Scientist: The surface this nanobody covers is a patch of helices beside a strand and its adjoining loop, on a polymerase beta nucleotidyltransferase domain-containing protein from unclassified Theionarchaea.

The target, possibly one domain of that protein: MYGSLPHFLGALLCSYHENVFNTLRLMSSGVEMDIHDIVKALNPFEAVHSIMWFGSSVRGEATEDSDIDICIIEEPGYTLKLKEKLRIIRELPEKVDVSFFHDLPLNIRQEVLQEGEIIYTKGNYYVYTLIKETDFEMVKYRRMQEEYHKEVMKRVKKRLATRR

The starting nanobody: QVQLQESGGGLVQAGGSLRLSCTVSGRILENFALGWFRQAAGKGREFVAAMNWGLDNTYHTDSVKGRFTISKDSAKNTMYLQMNSLKPEDTAVYYCAHSVVIIGVTEESYYDNWGQGTQVTVSS

The two are predicted to dock like this:
């Protein structure tokens, strides 16, 4: 059981970038679907828990040639097979770049959650859980990298000392 | 699969107040957008106010800021529009609208489910 989400977390999960989002819809050459259409195409799939909009287009850095980056957060406990992923991708225009959250590298998953916008979600709790888990995993990963680099440097020094 | 029931419209003198209600039923997600739009006679439908239900963000068009307040009662699945200091130019049919898309809440085309509308008439 969890309490209410903090107000600042709500702002993190549902952004203030409405003008940029609408501008991208109007300025997207050859794209016949807007974000509303993307959500409607995807929300019938039971495997879709949440849809995140991320990347340069969310940051307002998109150009006419930029892809629209969409990340699907899979329903907890649901395993998407390749055929299902291909069916989902085929519902969208080629300019829409679709990723599945649990297929992404850890650092990209963190980017999606920290910099992305939720455009559709079945519920806040799971997304909040993913944020906490991903941030914790990033801390753990950085610590492992530090230990590995210390060991590498130790072995390099040993090899240089024996070459003398 | 979502149904909307509006209430609270009526006739009121300029400077008066009304509170509109929109009750949501059916297959309700934890997060969705609810909006109020209005249409004056002979004009297009325009955005008035909206909220992200699960995240409690609210939005108002400039002409109603400070006069209209959007709120909710989660136990009753009801959104309210408190309209104070009403002006004759606020006269319109007010519609409640719903979308599972939780961004772009000022955009009429993002809303899929609409109420029947309730008339608000402000006499001078």
């Amino acid at each position: 059981m969890y309490g209410s989400l903090p107000h600042f977390l709500g702002a993190l999960l549902c952004s203030y970038h409405e003008n940029v989002f609408n501008t991208l819809r109007l300025m997207s050459s050859g794209v016949e679907m807007d974000i509303h259409d993307i959500v409607k195409a995807l929300n019938p799939f039971e495997a879709v828990h949440s849809i995140m909009w991320f990347g340069s287009s969310v940051r307002g850095e998109a150009t006419e040639d930029s892809d629209i980056d969409i990340c699907i957060i899979e329903e907890p406990g649901y395993t998407l097979k390749l055929k299902e992923k291909l069916r989902i991708i085929r519902e969208l225009p080629e300019k829409v770049d679709v990723s599945f959250f649990h297929d992404l590298p850890l650092n990209i998953r963190q980017e999606v959650l920290q910099e992305g916008e939720i455009i559709y979600t079945k519920g806040n709790y799971y997304v909040y859980t993913l944020i906490k888990e991903t941030d914790f995993e990033m801390v753990k990963y950085r610590r492992m990298q530090e230990e590995y680099h210390k060991e590498v440097m130790k072995r390099v020094k040993k090899r240089l000392a024996t070459r003398r | 699969q979502v149904q909307l029931q509006e209430s609270g419209g009526g006739l009121v003198q300029a400077g008066g107040s009304l509170r509109l209600s929109c009750t949501v039923s059916g297959r309700i997600l934890e997060n969705f957008a609810l909006g109020w739009f209005r249409q004056a006679a002979g004009k297009g439908r325009e955005f008035v106010a909206a909220m992200n239900w699960g995240l409690d963000n609210t939005y108002h068009t400039d002409s109603v800021k400070g006069r209209f307040t959007i709120s909710k009662d989660s136990a009753k699945n009801t959104m309210y529009l408190q309209m104070n200091s009403l002006k004759p130019e606020d006269t319109a049919v007010y519609y409640c609208a719903h979308s599972v898309v939780i961004i772009g809440v000022t955009e009429e085309s993002y809303y899929d489910n609409w109420g029947q509308g309730t008339q608000v008439t402000v006499s001078s």

Numbering runs sequentially along each chain, without an antibody scheme. How are variants judged?

Colleague: Each is built on the incumbent, the best design so far, and its substitutions carry forward only if it does better. All structures and outcomes here are computed predictions, not measurements.

Scientist: What does N31R/V101L do, in CDR1 and CDR3?

Colleague: Predicted binding is greatly reduced. Binder N31 rests against target T121 and hydrogen-bonds to N124, while binder V101 meets target H36 and V39. Larger side chains may not fit, but the variant has no reliable placement to inspect.

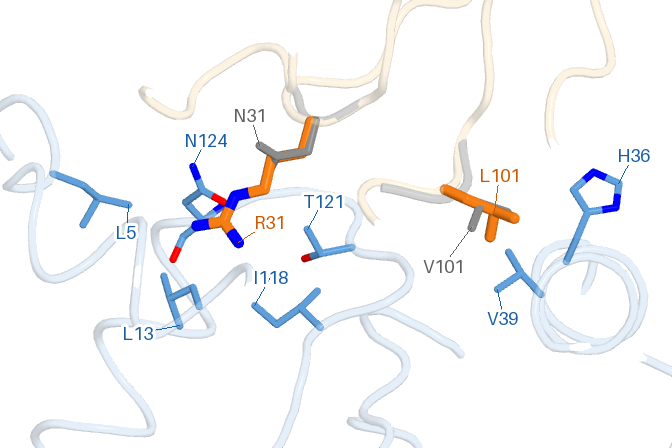
N31R/V101L overlaid on the incumbent's pose, with old side chains gray, new ones orange, and target residues including H36, V39, T121 and N124 blue. Throughout, dashed lines are the polar contacts of just the one model drawn; the description keeps to bonds found in a majority of the models.

Scientist: And V100E/Y110F, both in CDR3?

Colleague: The modelled interaction gets much weaker, leaving the pose uncertain. Binder V100 lies against target Y120, and binder Y110 against target F21, D34 and H36. Burying a charge beside that Y120 ring could be costly, though neither substitution is isolated.

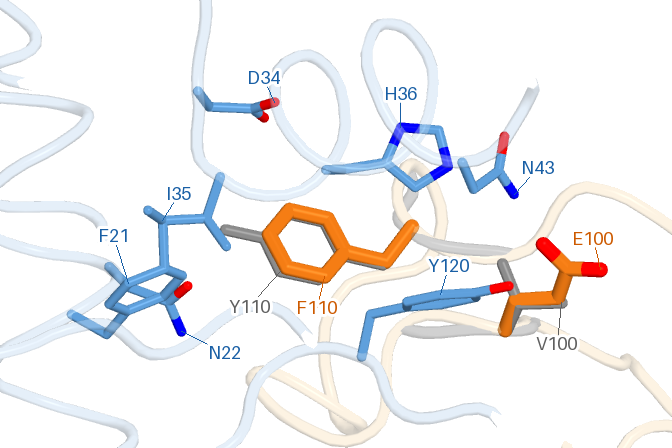
V100E/Y110F on the incumbent's pose, near target F21, D34, H36 and Y120.

Scientist: How about I103L/Y110H?

Colleague: Predicted binding is essentially unchanged, so the starting design stays. The leucine keeps target F21 and I119 and trades I35 for W53. The histidine still meets target F21 and H36 and hydrogen-bonds to D34. Similar shapes seem to serve similar roles.

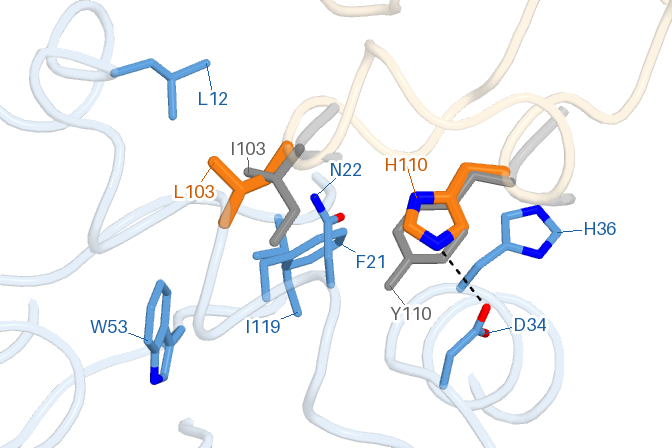
I103L/Y110H with target F21, D34, H36, W53 and I119.

Scientist: What happens with E30Y/N31L in CDR1?

Colleague: Predicted binding is sharply reduced, with no dependable pose. Both original residues hydrogen-bond to target N124, the glutamate to its backbone. Greasier replacements probably suit this polar spot poorly.

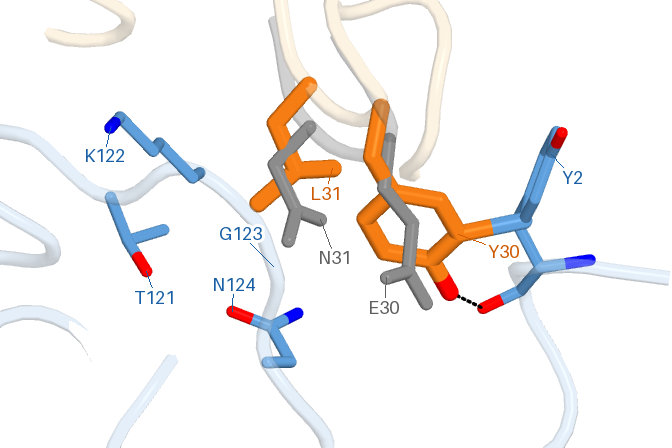
E30Y/N31L beside target T121, K122, G123 and N124.

Scientist: And N52Y/V105K, in CDR2 and CDR3?

Colleague: The modelled interaction gets weaker, and the binder's position becomes unclear. Binder N52 only grazes target C14 and binder V105 has no lasting partner, so the contacts don't explain it.

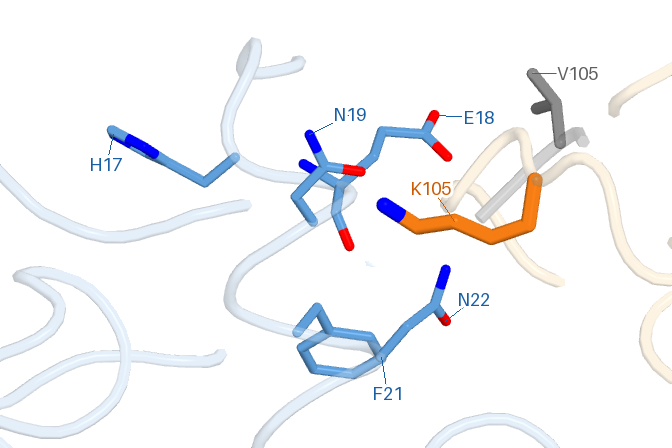
V105K on the incumbent's pose, near target E18, F21 and N22.

Scientist: What about N57D/D112F, in those same loops?

Colleague: It makes the modelled interaction far weaker, with no trustworthy pose. Binder N57 merely brushes target C14, but binder D112 hydrogen-bonds to target H36 and forms a salt bridge with K40. Phenylalanine can do neither, which plausibly contributes.

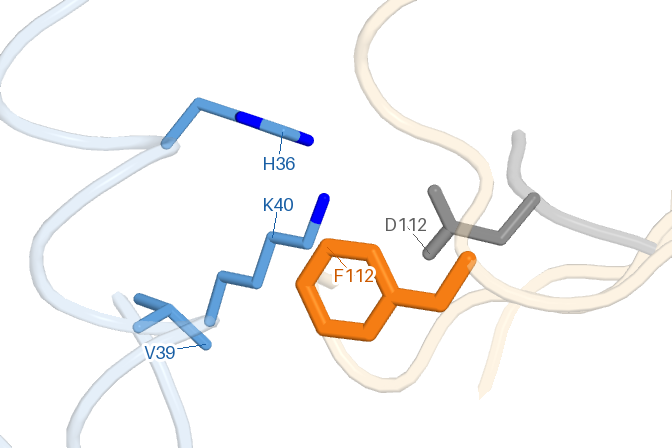
D112F with target H36, V39 and K40.

Scientist: How does V100W/I103L fare?

Colleague: Predicted binding is greatly improved, and this becomes the incumbent. Tryptophan keeps the contact with target Y120, perhaps covering its ring better than valine. Leucine retains target I35 and I119, leaves F21, and adds L24, W53 and E117. The backbones of binder E30 and G54 gain hydrogen bonds to target K122 and N124 respectively, although binder D112 loses its packing against target K40. Since I103L also appears in a neutral pair, tryptophan may matter more, but that is unproven.

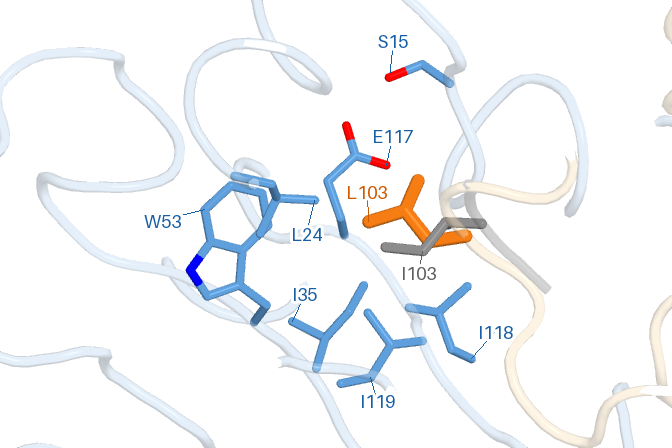
I103L among target L24, I35, W53, E117 and I119.

Scientist: What does N31S/W100E give?

Colleague: A much weaker modelled interaction. Serine keeps the hydrogen bond to target N124 but loses T121, while glutamate still touches target Y120 and bonds to N43. The binder shifts, and its E30 loses hydrogen bonds to target K122 and N124. The new bond apparently cannot offset these losses.

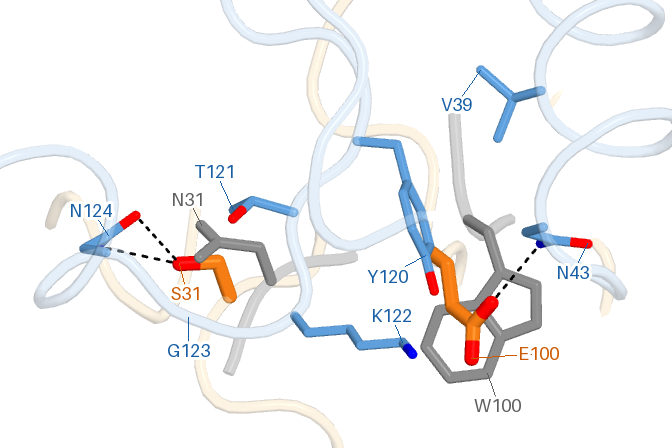
N31S/W100E with target N43, Y120, T121 and N124.

Scientist: And N57I/S109Y?

Colleague: Predicted binding is heavily reduced, and no clear pose emerges. In this incumbent, binder N57 touches target G10 and hydrogen-bonds to the C14 backbone, a bond isoleucine's side chain cannot make. CDR3's S109 only skims target H36, where tyrosine might be too bulky.

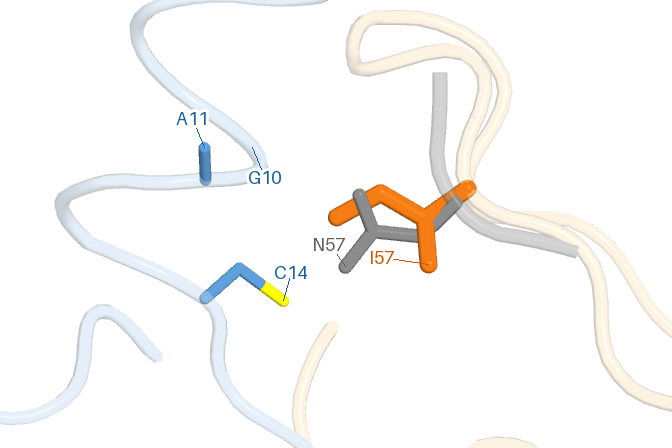
N57I on the incumbent's pose, near target G10, A11 and C14.

Scientist: What comes of N31Y/G104F?

Colleague: The modelled interaction gets far weaker, without a settled pose. Tyrosine may not fit where asparagine meets target T121 and N124. Binder G104 hardly reaches target F21, but CDR3 might need glycine's flexibility there.

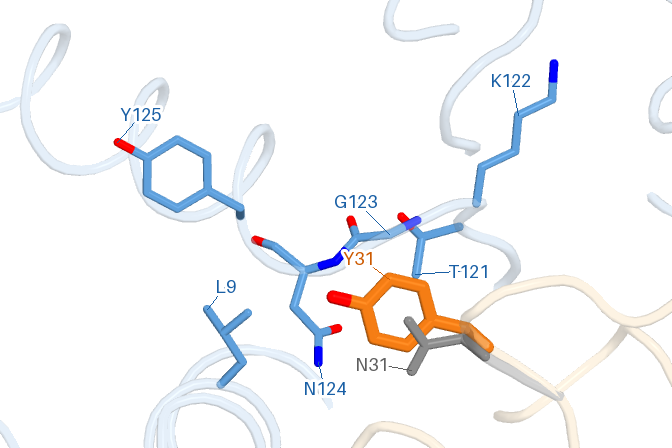
N31Y on the incumbent's pose, near target T121, N124 and Y125.

Scientist: How about L29N/I102L, in CDR1 and CDR3?

Colleague: The modelled interaction gets stronger, making this the incumbent. Binder L29 simply leans on target Y120, whereas asparagine hydrogen-bonds to it and touches K122. Binder L102 keeps the backbone pairing with target I119 and exchanges I118 for Y120 and T121. Either substitution could improve the fit along this strand, even as binder E30 loses some contact with target N124.

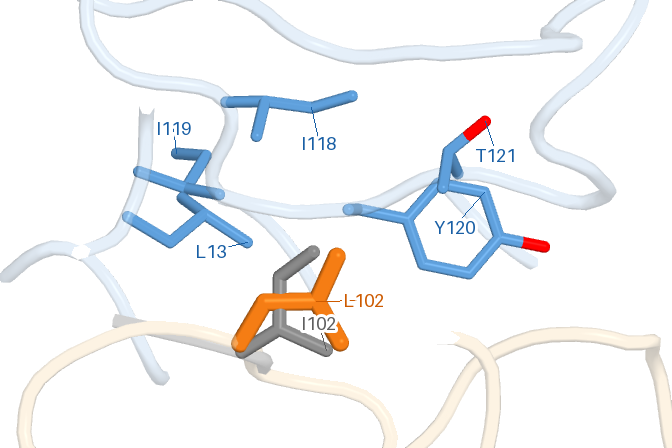
I102L along target I118, I119, Y120 and T121.

Scientist: And N31Y/D112R?

Colleague: Predicted binding is greatly reduced, and the binder cannot be placed reliably. The asparagine that bonds to target N124 is again gone, and arginine puts a positive charge where aspartate pairs with target K40. Both changes could hurt.

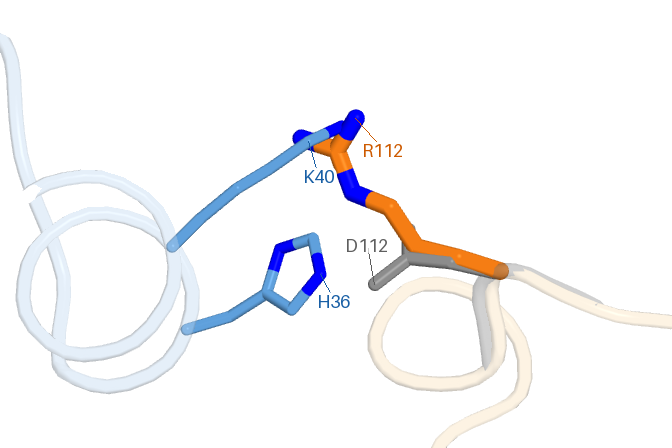
D112R on the incumbent's pose, facing target H36 and K40.

Scientist: What does N57P/V101P do?

Colleague: It leaves the modelled interaction much weaker and the pose unresolved. Binder N57 now hydrogen-bonds to the backbone of target G10, and binder V101 nestles against target I35, H36 and V39. Proline restricts the backbone and removes its amide hydrogen, so either loop may distort.

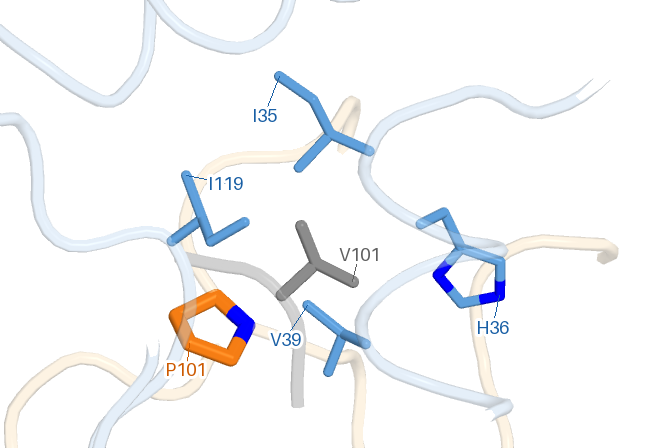
V101P with target I35, H36, V39 and I119.

Scientist: And N29Q/G54P, in CDR1 and CDR2?

Colleague: Predicted binding is strongly reduced. Glutamine preserves the contacts with target Y120 and K122, but proline loses glycine's backbone hydrogen bond to target N124. The binder shifts: its R27 gains bonds to target N43 and Y120, while its V101 and L103 leave target I35. Proline seems the likelier cause.

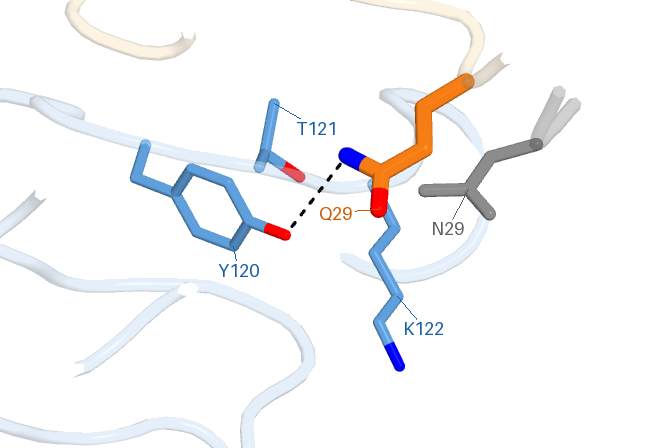
N29Q beside target Y120, T121 and K122.

Scientist: What about E30Q/D112S?

Colleague: The modelled interaction is far weaker, with no convincing pose. Binder E30 lies along target K122, G123 and N124, and binder D112 engages target H36 and K40. Both replacements are polar but neutral, suggesting that charge matters, perhaps through the salt bridge.

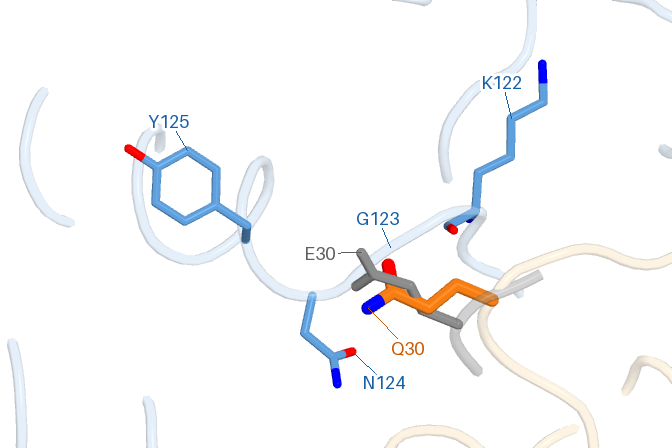
E30Q near target K122, G123, N124 and Y125.

Scientist: How does N29L/L55D fare?

Colleague: Predicted binding is much reduced, and the placement is uncertain. Leucine cannot make binder N29's side-chain hydrogen bond to target Y120, and CDR2 gives up L55, which sits against target L9, G10 and L13. This pair cannot show which change is responsible.

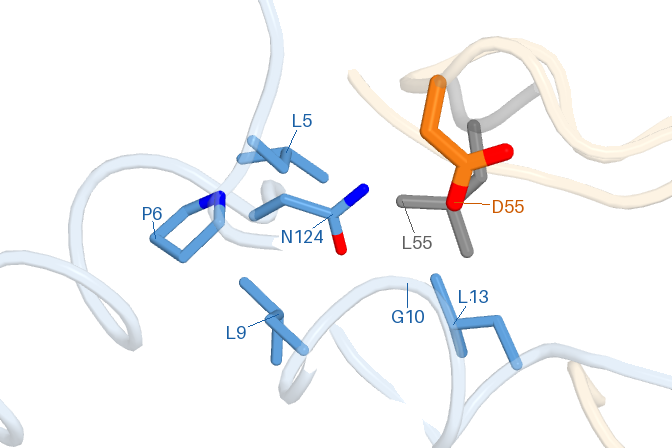
L55D with target L9, G10, L13 and N124.

Scientist: And N29G/D56N?

Colleague: Predicted binding is reduced. Glycine loses target Y120 and K122, and CDR2's new asparagine loses aspartate's contact with target H7. Binder E30's backbone bond to target K122 also goes, so CDR1 may be less well anchored.

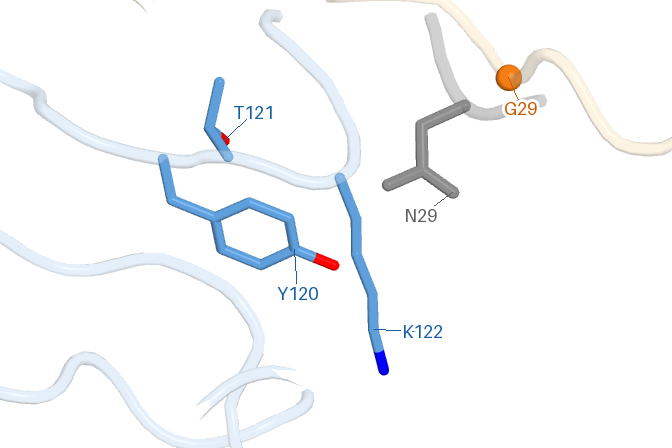
N29G beside target Y120, T121 and K122.

Scientist: What does L55D/L103I give?

Colleague: A stronger modelled interaction and a new incumbent. Aspartate exchanges packing against target L9, G10 and L13 for a hydrogen bond to N124. Isoleucine keeps target I35, W53 and I119 but drops F21, and binder V101 loses target I35. The new bond may compensate. L55D is evidently tolerated here, so the N29L/L55D result may reflect N29L or that particular combination.

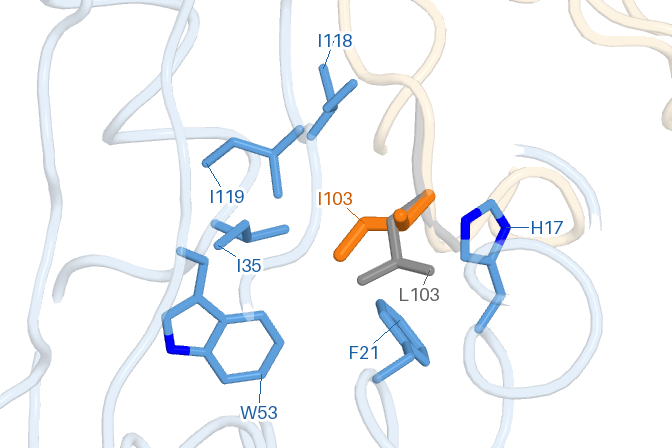
L103I among target F21, I35, W53 and I119.

Scientist: Which design is best overall?

Colleague: This one, with predicted binding greatly improved over the start. It carries L29N/L55D/V100W/I102L, with position 103 back at isoleucine.

Its sequence: QVQLQESGGGLVQAGGSLRLSCTVSGRINENFALGWFRQAAGKGREFVAAMNWGDDNTYHTDSVKGRFTISKDSAKNTMYLQMNSLKPEDTAVYYCAHSWVLIGVTEESYYDNWGQGTQVTVSS

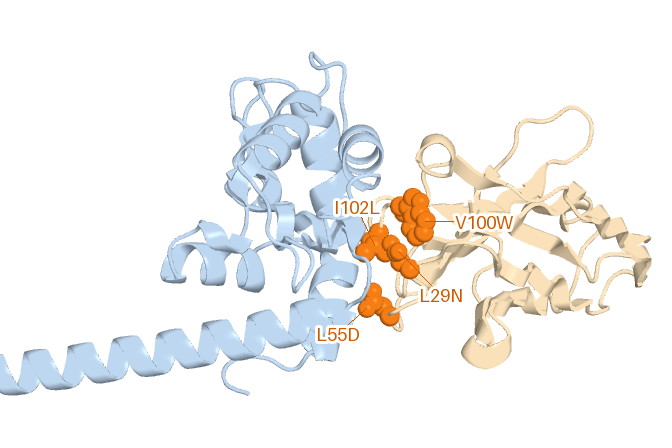
The final complex, with the target pale blue, the binder pale orange, and side chains that differ from the start as orange spheres.

Scientist: So what does this target want from a binder?

Colleague: The predictions favor a hydrophobic CDR3 flanked by polar anchors, although paired substitutions make each preference an inference. Binder W100 offers an aromatic face to target Y120, and binder V101 a compact side chain to target H36 and V39. Binder L102 pairs its backbone with target I119. Isoleucine or leucine at binder 103 suits target I35, W53 and I119, and a ring at binder 110 covers target H36.

Around that core, they favor asparagine at binder 29 for target Y120, binder E30 along target K122 and G123, and aspartate at binder 112 for target H36 and K40. Binder N31, G54 and D55 converge on target N124 with hydrogen bonds. They disfavor variants that replace binder N31, remove the negative charge at 112, put glutamate at 100, or introduce proline into the contacting loops.